The target is the polyhydroxyalkanoic acid system protein from Gammaproteobacteria.

Target sequence: MATVDITREHSLGKEKAKEQAQLMADKLAQKLDAKCAWEGDVLTFKRSGADGAVHVSDSDVRVVVKLGMMLTPMAGMVKGEIDKALQKYLA

Starting nanobody, numbered sequentially: QVQLQESGGGLVQPGGSLRLSCAASGFTSRNYLDGWVRQAPGEGREWVSAISDKGDYTYYADSVKGRFTIARDNVKNTLYLLMDSLKSDDTAVYYCARMVYSGGFTLPPEVYWGQGTQVTVSS

Predicted structure:
């Protein structure tokens, strides 16, 4: 099992950051065939072999993805994709 | 028909070295990650190492970093695992695996498995 845990600062404010997190999640859900749901300021997504959460605050966004055994070797690729998405949607 | 065939396993003393090979045939896909998964007696499967089809991405489990090296020869369609400084807890069946994913990392990957080769590290 592998965990990807990335935090990126932003100055968008929480409401705008949640809008951007939703857009990012739509792209990631399409790529991963995952279902997403909000619980407060946390956007969760689940699929076979991976669970994830996007924690949104006024000043940063933290993305945590837990990869099961089958997807563990892809952790670095997943981290790269998340880094790109955070740069794009929180810039 | 796709096939993965491992070779190179055997009995070796602690501190010794082995090179595992995996010949791939019948595959036509792009965007794949080849690797080695091991299973010790009574344990679950553990990814040991993986390398992308172009060789520009590699993965190593923490337990093998600095001791194992994954490599590929795309002319021979062969994957290698060079194992140095072997320890008794490296004893396991080693499976070659190919994880095929769609471009853009969008679908659950298909995973193809070899039959496995035994590595035994013992005095």
């Amino acid at each position: 099992m592998a965990t990807v845990d990335i935090t990126r600062e932003h100055s968008l404010g929480k409401e705008k950051a949640k809008e951007q997190a939703q857009l990012m999640a739509d792209k990631l859900a399409q790529k991963l065939d995952a279902k997403c749901a909000w619980e407060g300021d946390v956007l969760t997504f689940k699929r076979s072999g991976a669970d994830g959460a996007v924690h949104v605050s006024d000043s940063d966004v933290r993305v945590v993805v837990k990869l099961g055994m089958m997807l563990t070797p892809m952790a670095g690729m997943v981290k790269g994709e998340i880094d790109k998405a955070l740069q794009k949607y929180l810039a | 028909q796709v096939q993965l065939q491992e070779s190179g396993g055997g009995l070796v003393q602690p501190g010794g070295s082995l090179r595992l090979s995996c010949a791939a045939s019948g595959f036509t896909s792009r965007n794949y990650l080849d690797g080695w998964v091991r299973q010790a007696p009574g344990e679950g499967r553990e990814w040991v190492s993986a390398i992308s089809d172009k060789g520009d991405y590699t993965y190593y489990a923490d337990s093998v970093k600095g001791r194992f090296t994954i490599a590929r020869d795309n002319v021979k369609n062969t994957l290698y695992l060079l194992m140095d400084s072997l320890k008794s807890d490296d004893t396991a069946v080693y499976y070659c695996a190919r994880m095929v994913y769609s471009g853009g990392f969008t679908l659950p990957p298909e995973v193809y498995w070899g039959q496995g080769t035994q590595v035994t590290v013992s005095s």

Every structure described here, and every gain, loss or lack of change in binding, is computed rather than measured.

## Round 1: M99E/V111I

In the binder's CDR3, M99 rests on target M74 and V111 on target M70. Applied to the starting design, which is the first template, M99E/V111I is predicted to disfavor binding. No reliable pose emerges. Burying a glutamate against methionine is a plausible cost, though isoleucine may contribute.

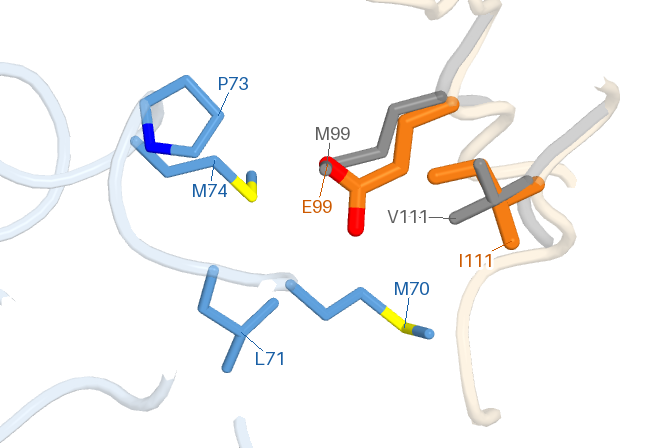
M99E/V111I overlaid on the template's pose near target M70 and M74, with old side chains gray, new ones orange and target residues blue. Here and below, any dashes link polar atoms that lie close in one sampled model; the text follows the consensus of the predictions, so the two can differ.

## Round 2: G103P/T106V/P108G

In CDR3, G103 has no stable contact, T106 touches target K31 and P108 touches target R47. The G103P/T106V/P108G variant is predicted to bind about as strongly as the template. None of the new residues holds a contact, and binder F105 leaves target M74 and V78. The contacts do not explain why this costs so little.

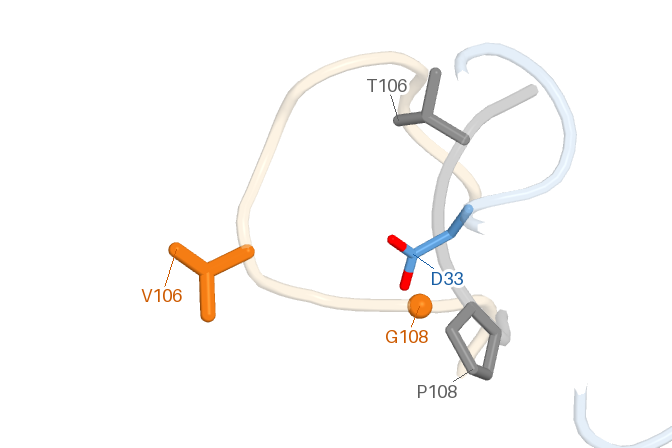
T106V/P108G near target D33, with the old binder overlaid on the new pose.

## Round 3: K54S/M99L

K54 in CDR2 has no lasting contact, while M99 lies against target M74. K54S/M99L is expected to leave binding as is. S54 stays free and L99 keeps the M74 contact, suggesting that leucine is an adequate nonpolar substitute.

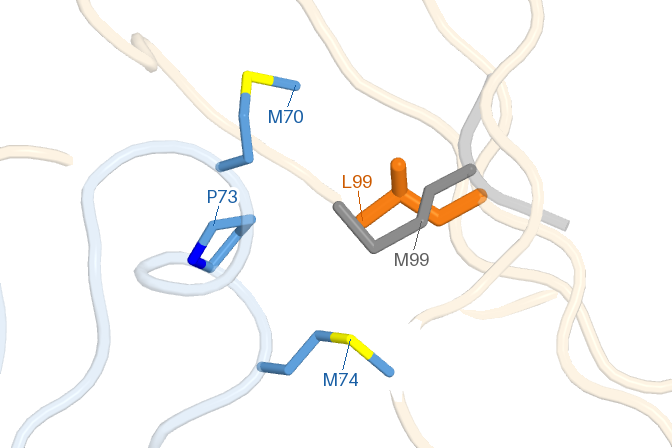
M99L beside target M70, P73 and M74.

## Round 4: Y101S/V111T

Y101 in CDR3 covers target M74 and M77, and V111 meets target M70. Given Y101S/V111T, the binder is predicted to bind the target worse. Its placement becomes uncertain. Both edits put small polar groups opposite methionines, which presumably gives up hydrophobic packing.

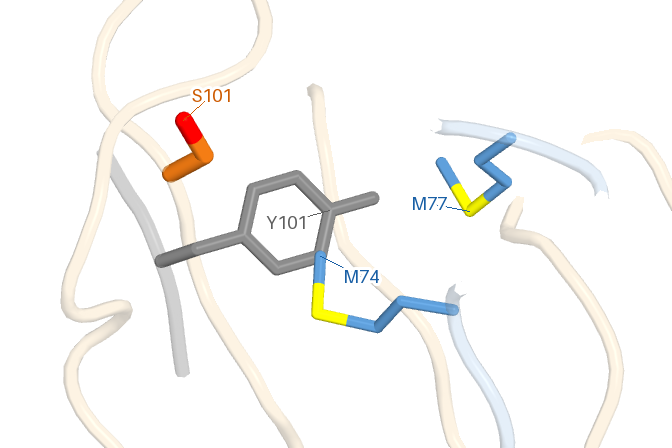
Y101S beside target M74 and M77.

## Round 5: M99L/G103P/P109A

Consider M99L/G103P/P109A, where M99 touches target M74, G103 is free and P109 sits on target L71. It helps predicted binding and becomes the template. L99 retains M74, and neither P103 nor A109 holds a contact, but binder P108 now lies against target L71 and M74. Because proline restricts the backbone, removing one and adding another may reseat the loop, although no single edit can be credited.

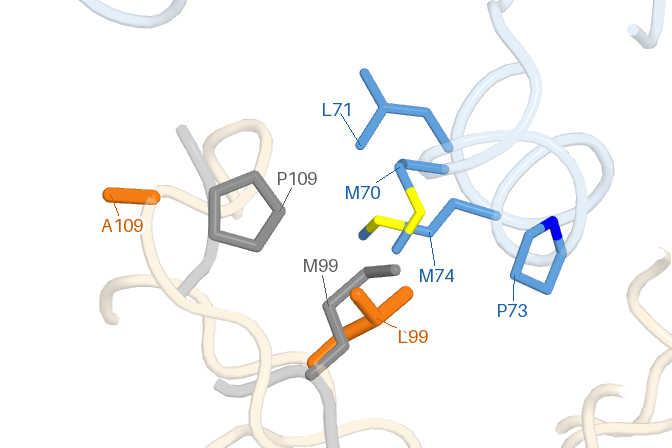
M99L/P109A beside target M70, L71, P73 and M74.

## Round 6: L99I/G104K/L107I

In CDR3, L99 meets target M74, G104 grazes target K31, and L107 nestles among target L32, R47 and L71. Applied to the template, L99I/G104K/L107I is predicted to disfavor binding. I99 keeps M74 and K104 only brushes target K31 and E81, while I107 retains just R47. Isoleucine branches closer to the backbone, which may fit poorly where leucine reaches two hydrophobic partners.

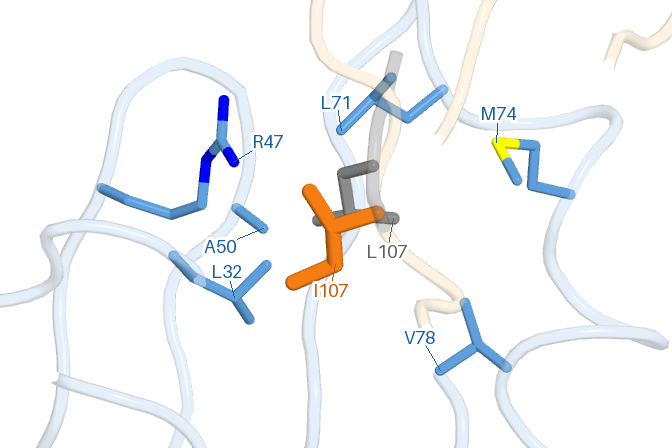
L107I among target L32, R47, L71 and their neighbors.

## Round 7: F105K/V111W

F105 in CDR3 lies across target M74, M77 and E81, and V111 touches target M70. The F105K/V111W variant is predicted to bind less strongly. K105 hydrogen-bonds to the backbone of target Q30 and W111 stays on M70, but binder Y59, L99 and Y101 lose target T72, M74 and M77, respectively. The new bond apparently cannot repay the lost packing.

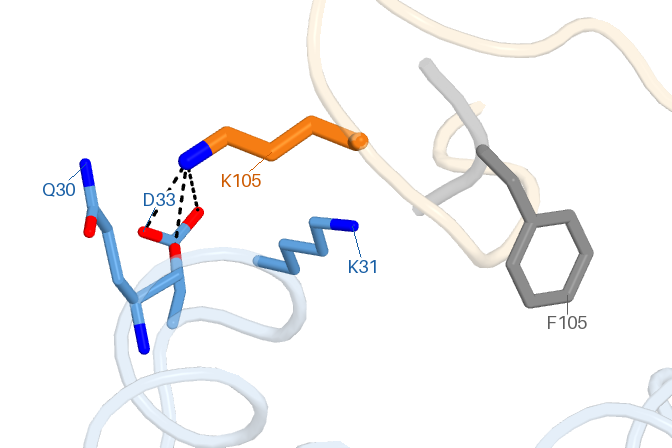
F105K near target Q30, K31 and D33, with the old binder overlaid on the new pose.

## Round 8: Y57R/L99I/L107N

Y57 in CDR2 hydrogen-bonds to the backbone of target P73 and G76 and rests on G76 and M77. L99 touches target M74, and L107 target L32, R47 and L71. Y57R/L99I/L107N is expected to weaken binding greatly. No dependable complex results, possibly because charged and polar replacements disturb two loops' footholds together.

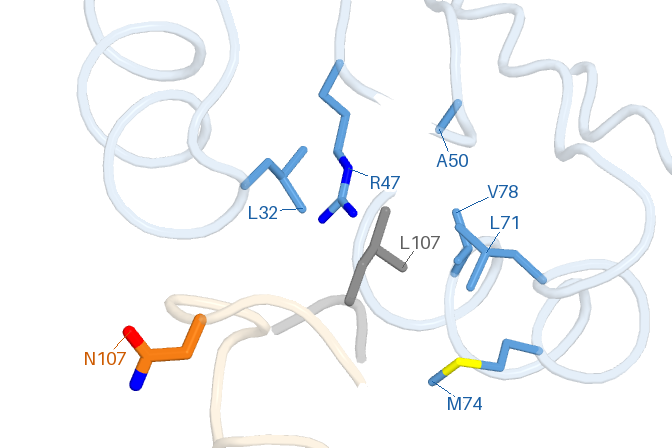
L107N overlaid on the template's pose near target L32, R47 and L71.

## Round 9: Y59S/L99N/G104A

Y59 in CDR2 covers target T72 and P73, L99 meets target M74, and G104 skims target K31. With Y59S/L99N/G104A, the binder is predicted to bind far worse. It cannot be placed reliably. Losing the ring over P73 and setting an amide against M74 could both erode the nonpolar interface.

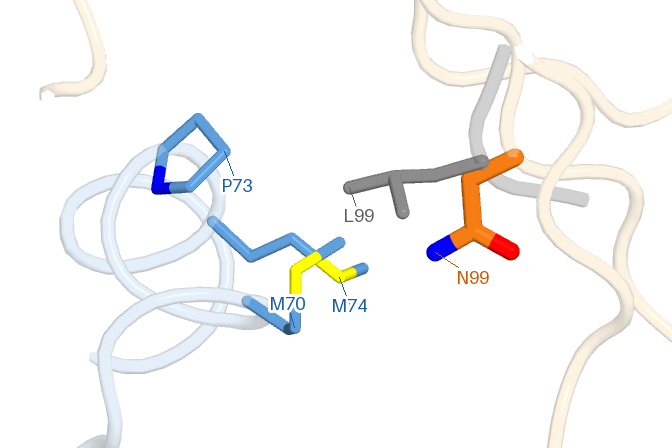
L99N overlaid on the template's pose near target M70, P73 and M74.

## Round 10: A50L/L107E/V111W

Next is A50L/L107E/V111W. A50 in CDR2 just reaches target P73, L107 contacts target L32, R47 and L71, and V111 meets target M70. The set badly hurts predicted binding, leaving no trustworthy pose. Despite the nearby arginine, glutamate may be ill suited to a site lined with leucines, and the other two edits may add crowding.

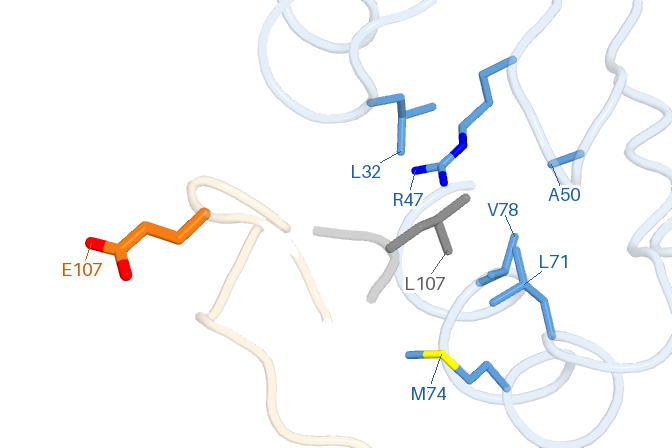
L107E overlaid on the template's pose near target L32, R47 and L71.

## Round 11: S29D/P108G

S29 in CDR1 has no stable contact, and P108 lies on target L71 and M74. Applied to the template, S29D/P108G is modelled as binding-neutral and is not kept. D29 stays free, G108 grazes target L32 and R47, and binder L107 loses its R47 packing. However, the backbones of binder F105 and T106 now hydrogen-bond to target E81, and T106 reaches M74. A more flexible loop seems to trade contacts about evenly.

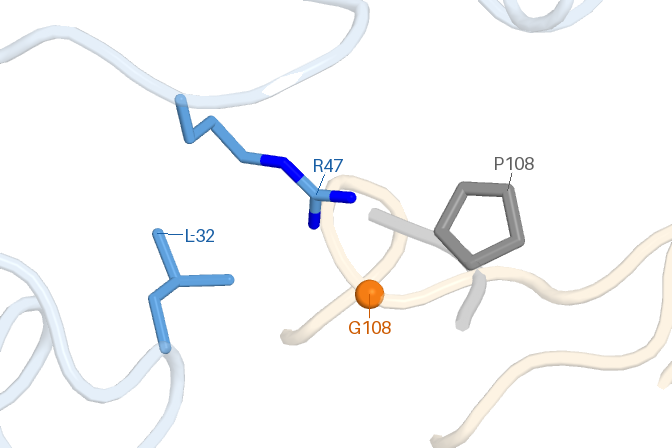
P108G near target L32 and R47, with the old binder overlaid on the new pose.

## Round 12: L33D/L99Y

L33 in CDR1 sits on target P73 and M74, sharing the latter with binder L99. The L33D/L99Y variant is predicted to bind much less strongly. No clear pose remains. A buried carboxylate at 33, an oversized ring at 99, or both could be responsible.

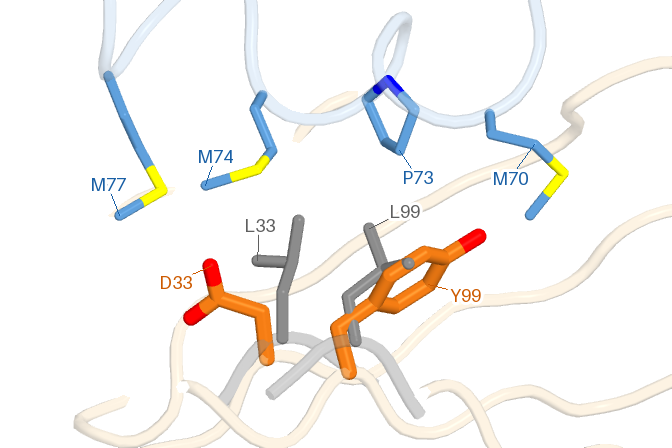
L33D/L99Y overlaid on the template's pose near target M70, P73, M74 and M77.

## Round 13: Y59W/L99I

Y59 touches target T72 and P73, and L99 target M74. Y59W/L99I is expected to weaken binding. Both replacements keep those partners, but binder P108 comes away from target L71 and M74. Shape seems to matter even when hydrophobicity is preserved. Each L99I variant fares poorly, though none tests that edit alone.

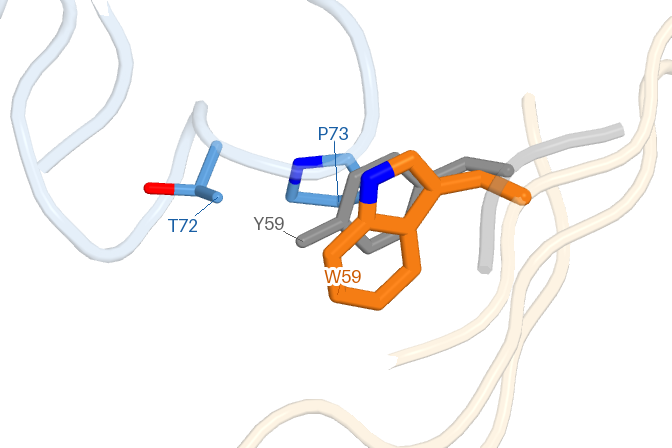
Y59W beside target T72 and P73.

## Round 14: A50L/L107R

A50 lightly touches target P73, and L107 sits among target L32, R47 and L71. Given A50L/L107R, the binder is predicted to bind far worse. There is no dependable pose. Repulsion from R47 is possible, but the opposite charge also fares badly in round 10, which points toward lost hydrophobic packing. Both variants also carry A50L, an equally possible cause.

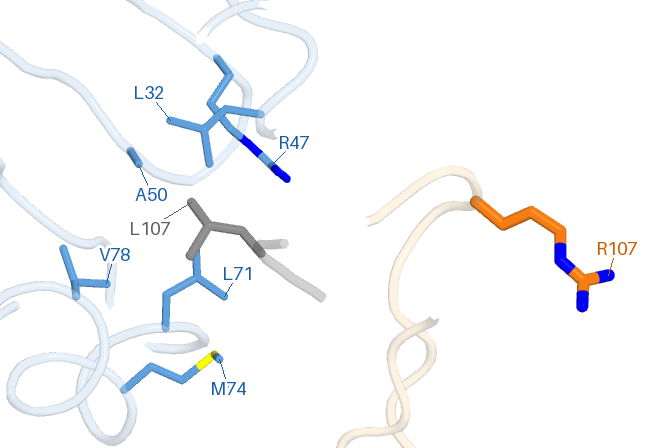
L107R overlaid on the template's pose near target L32, R47 and L71.

## Round 15: Y57H/L99F/P108W

Take Y57H/L99F/P108W. Y57 bonds to the target backbone at P73 and G76, L99 touches target M74, and P108 target L71 and M74. The combination sharply hurts predicted binding. H57 touches only target M77, F99 spans target M70 and M74, and W108 moves to target L28 and L32. Binder L107 loses target R47, while G104 and T106 gain backbone bonds to target E81 and T106 reaches M74. Histidine may be too short to reproduce tyrosine's hydrogen bonds, and the added contacts evidently do not compensate.

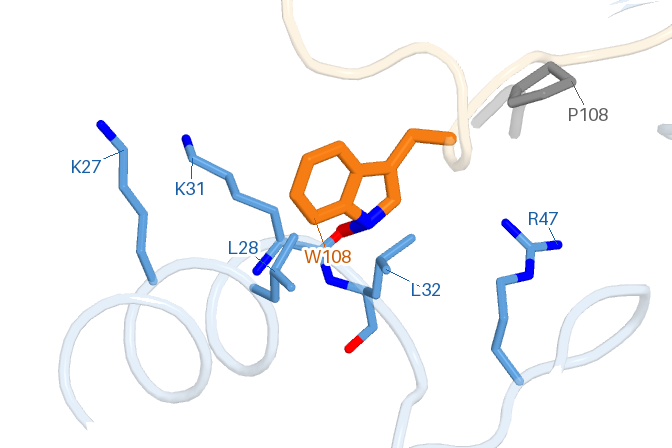
P108W near target L28, L32 and R47, with the old binder overlaid on the new pose.

## Round 16: Y101N/F105L

Y101 and F105 both cover target M74 and M77, and F105 also meets target E81. Applied to the template, Y101N/F105L is computed to disfavor binding. N101 holds no contact and L105 merely brushes target K31. Aromatic rings pack well against methionine, and these smaller side chains probably cannot cover the same surface.

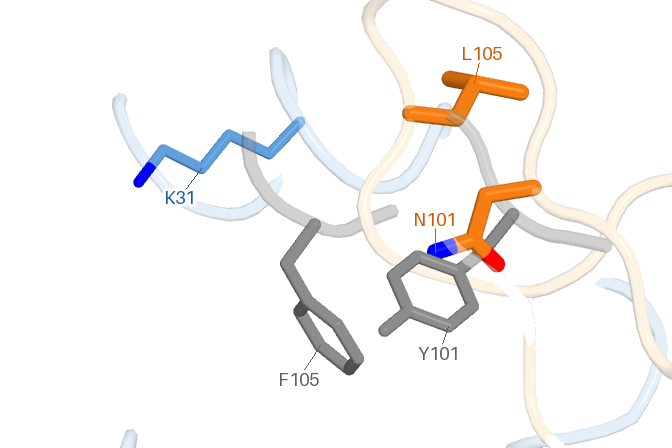
Y101N/F105L near target K31, with the old binder overlaid on the new pose.

## Round 17: S102E/P108G

S102 in CDR3 has no regular partner, while P108 rests on target L71 and M74. The S102E/P108G variant is predicted to bind more strongly and becomes the template. E102 forms a salt bridge with target K31. G108 grazes target L32 and R47, and binder L107 loses its R47 packing. The backbones of binder G104 and F105 bond to target E81, and binder T106 reaches M74. Since P108G appears in two neutral variants, the salt bridge is the likelier source of the gain, though it may depend on the rearranged loop.

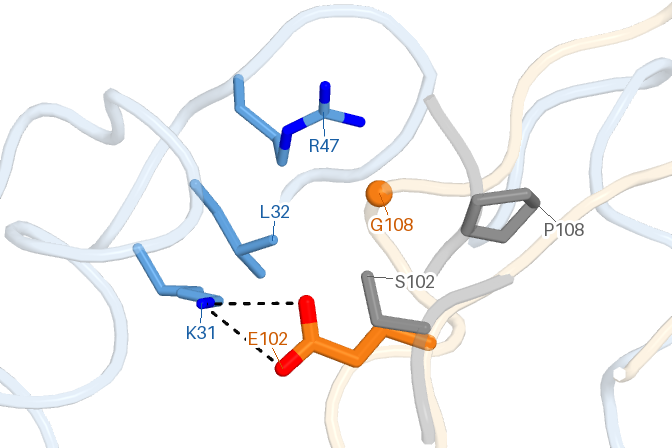
S102E/P108G near target K31, L32 and R47, with the old binder overlaid on the new pose.

## Round 18: S29D/P103R

S29 is free, and P103 only skims target E81. S29D/P103R is expected to leave binding unchanged and is not kept. Neither new residue holds a contact, so these charges probably lack a well-placed partner.

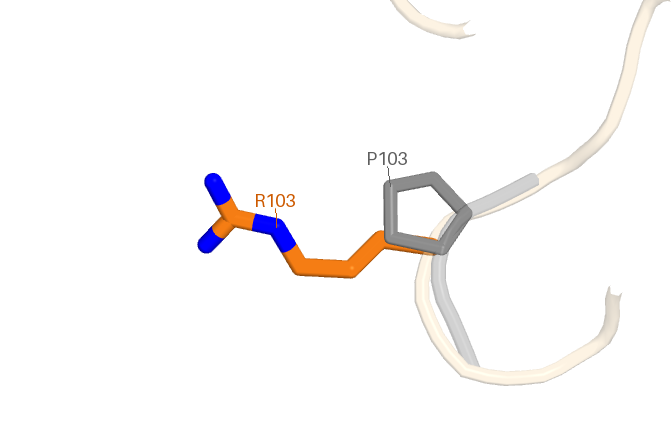
P103R, with no target residue close enough to be drawn.

## Round 19: T106V/V111A

T106 touches target M74, M77 and E81, hydrogen-bonding to E81 through both backbone and side chain. V111 meets target M70. With T106V/V111A, the binder is predicted to bind better, and both edits are kept. V106 gives up the side-chain bond but retains the other contacts and adds target V78, while A111 still reaches M70. A methyl may suit this largely nonpolar spot better than a hydroxyl. T106V makes no stable contact in round 2, so any benefit probably depends on the loop's position, and V111A may share the credit.

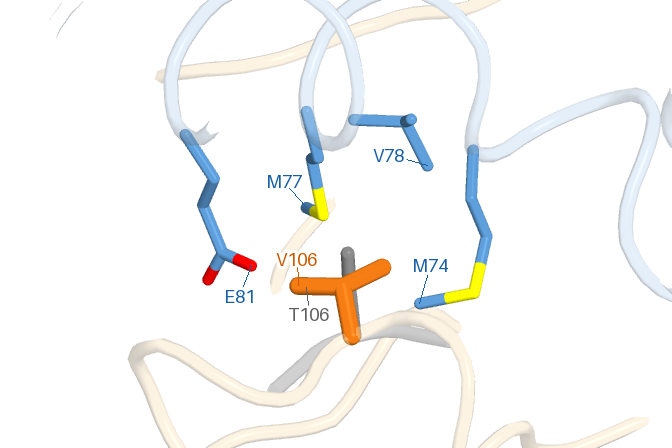
T106V beside target M74, M77, V78 and E81.

## The resulting design

The best design carries M99L/S102E/G103P/T106V/P108G/P109A/V111A. It is predicted to bind far better than the start, with a confidently modelled interface.

Final sequence: QVQLQESGGGLVQPGGSLRLSCAASGFTSRNYLDGWVRQAPGEGREWVSAISDKGDYTYYADSVKGRFTIARDNVKNTLYLLMDSLKSDDTAVYYCARLVYEPGFVLGAEAYWGQGTQVTVSS

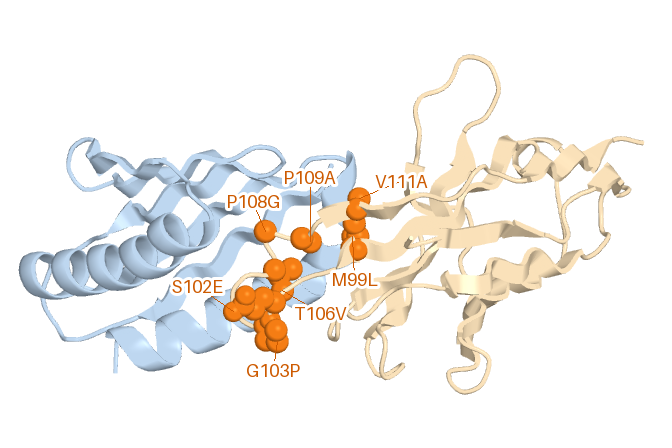
The whole final complex, with the target pale blue, the binder pale orange and side chains that differ from the start as orange spheres.

## What the target wants

The predictions favor close, nonpolar coverage of the target's methionine-rich stretch from M69 to V78. Binder L33, Y59, L99, Y101 and V106 supply much of it, with alanine sufficient at 109 and 111 and framework R45 and W47 resting on target M69. Tyrosine is favored at binder position 57, where it both packs and hydrogen-bonds to the target backbone.

In CDR3, the models favor an acidic residue at 102 facing target K31, along with glycine at 108 and a loop whose backbone at 104 to 106 bonds to target E81. Large hydrophobic residues suit 105 and 107. In the final pose, F105 lies on target L28, K31 and L32, while L107 meets target F45 and V78 and makes a backbone hydrogen bond with target R47.

The predictions disfavor variants with charged or polar replacements at binder positions 33, 99 or 107, or without the aromatic rings at 57, 59, 101 or 105. They also disfavor those with isoleucine or a ring at 99, or added bulk at 50, 59, 108 or 111. All of these edits come in combinations, so each single-position preference is an inference.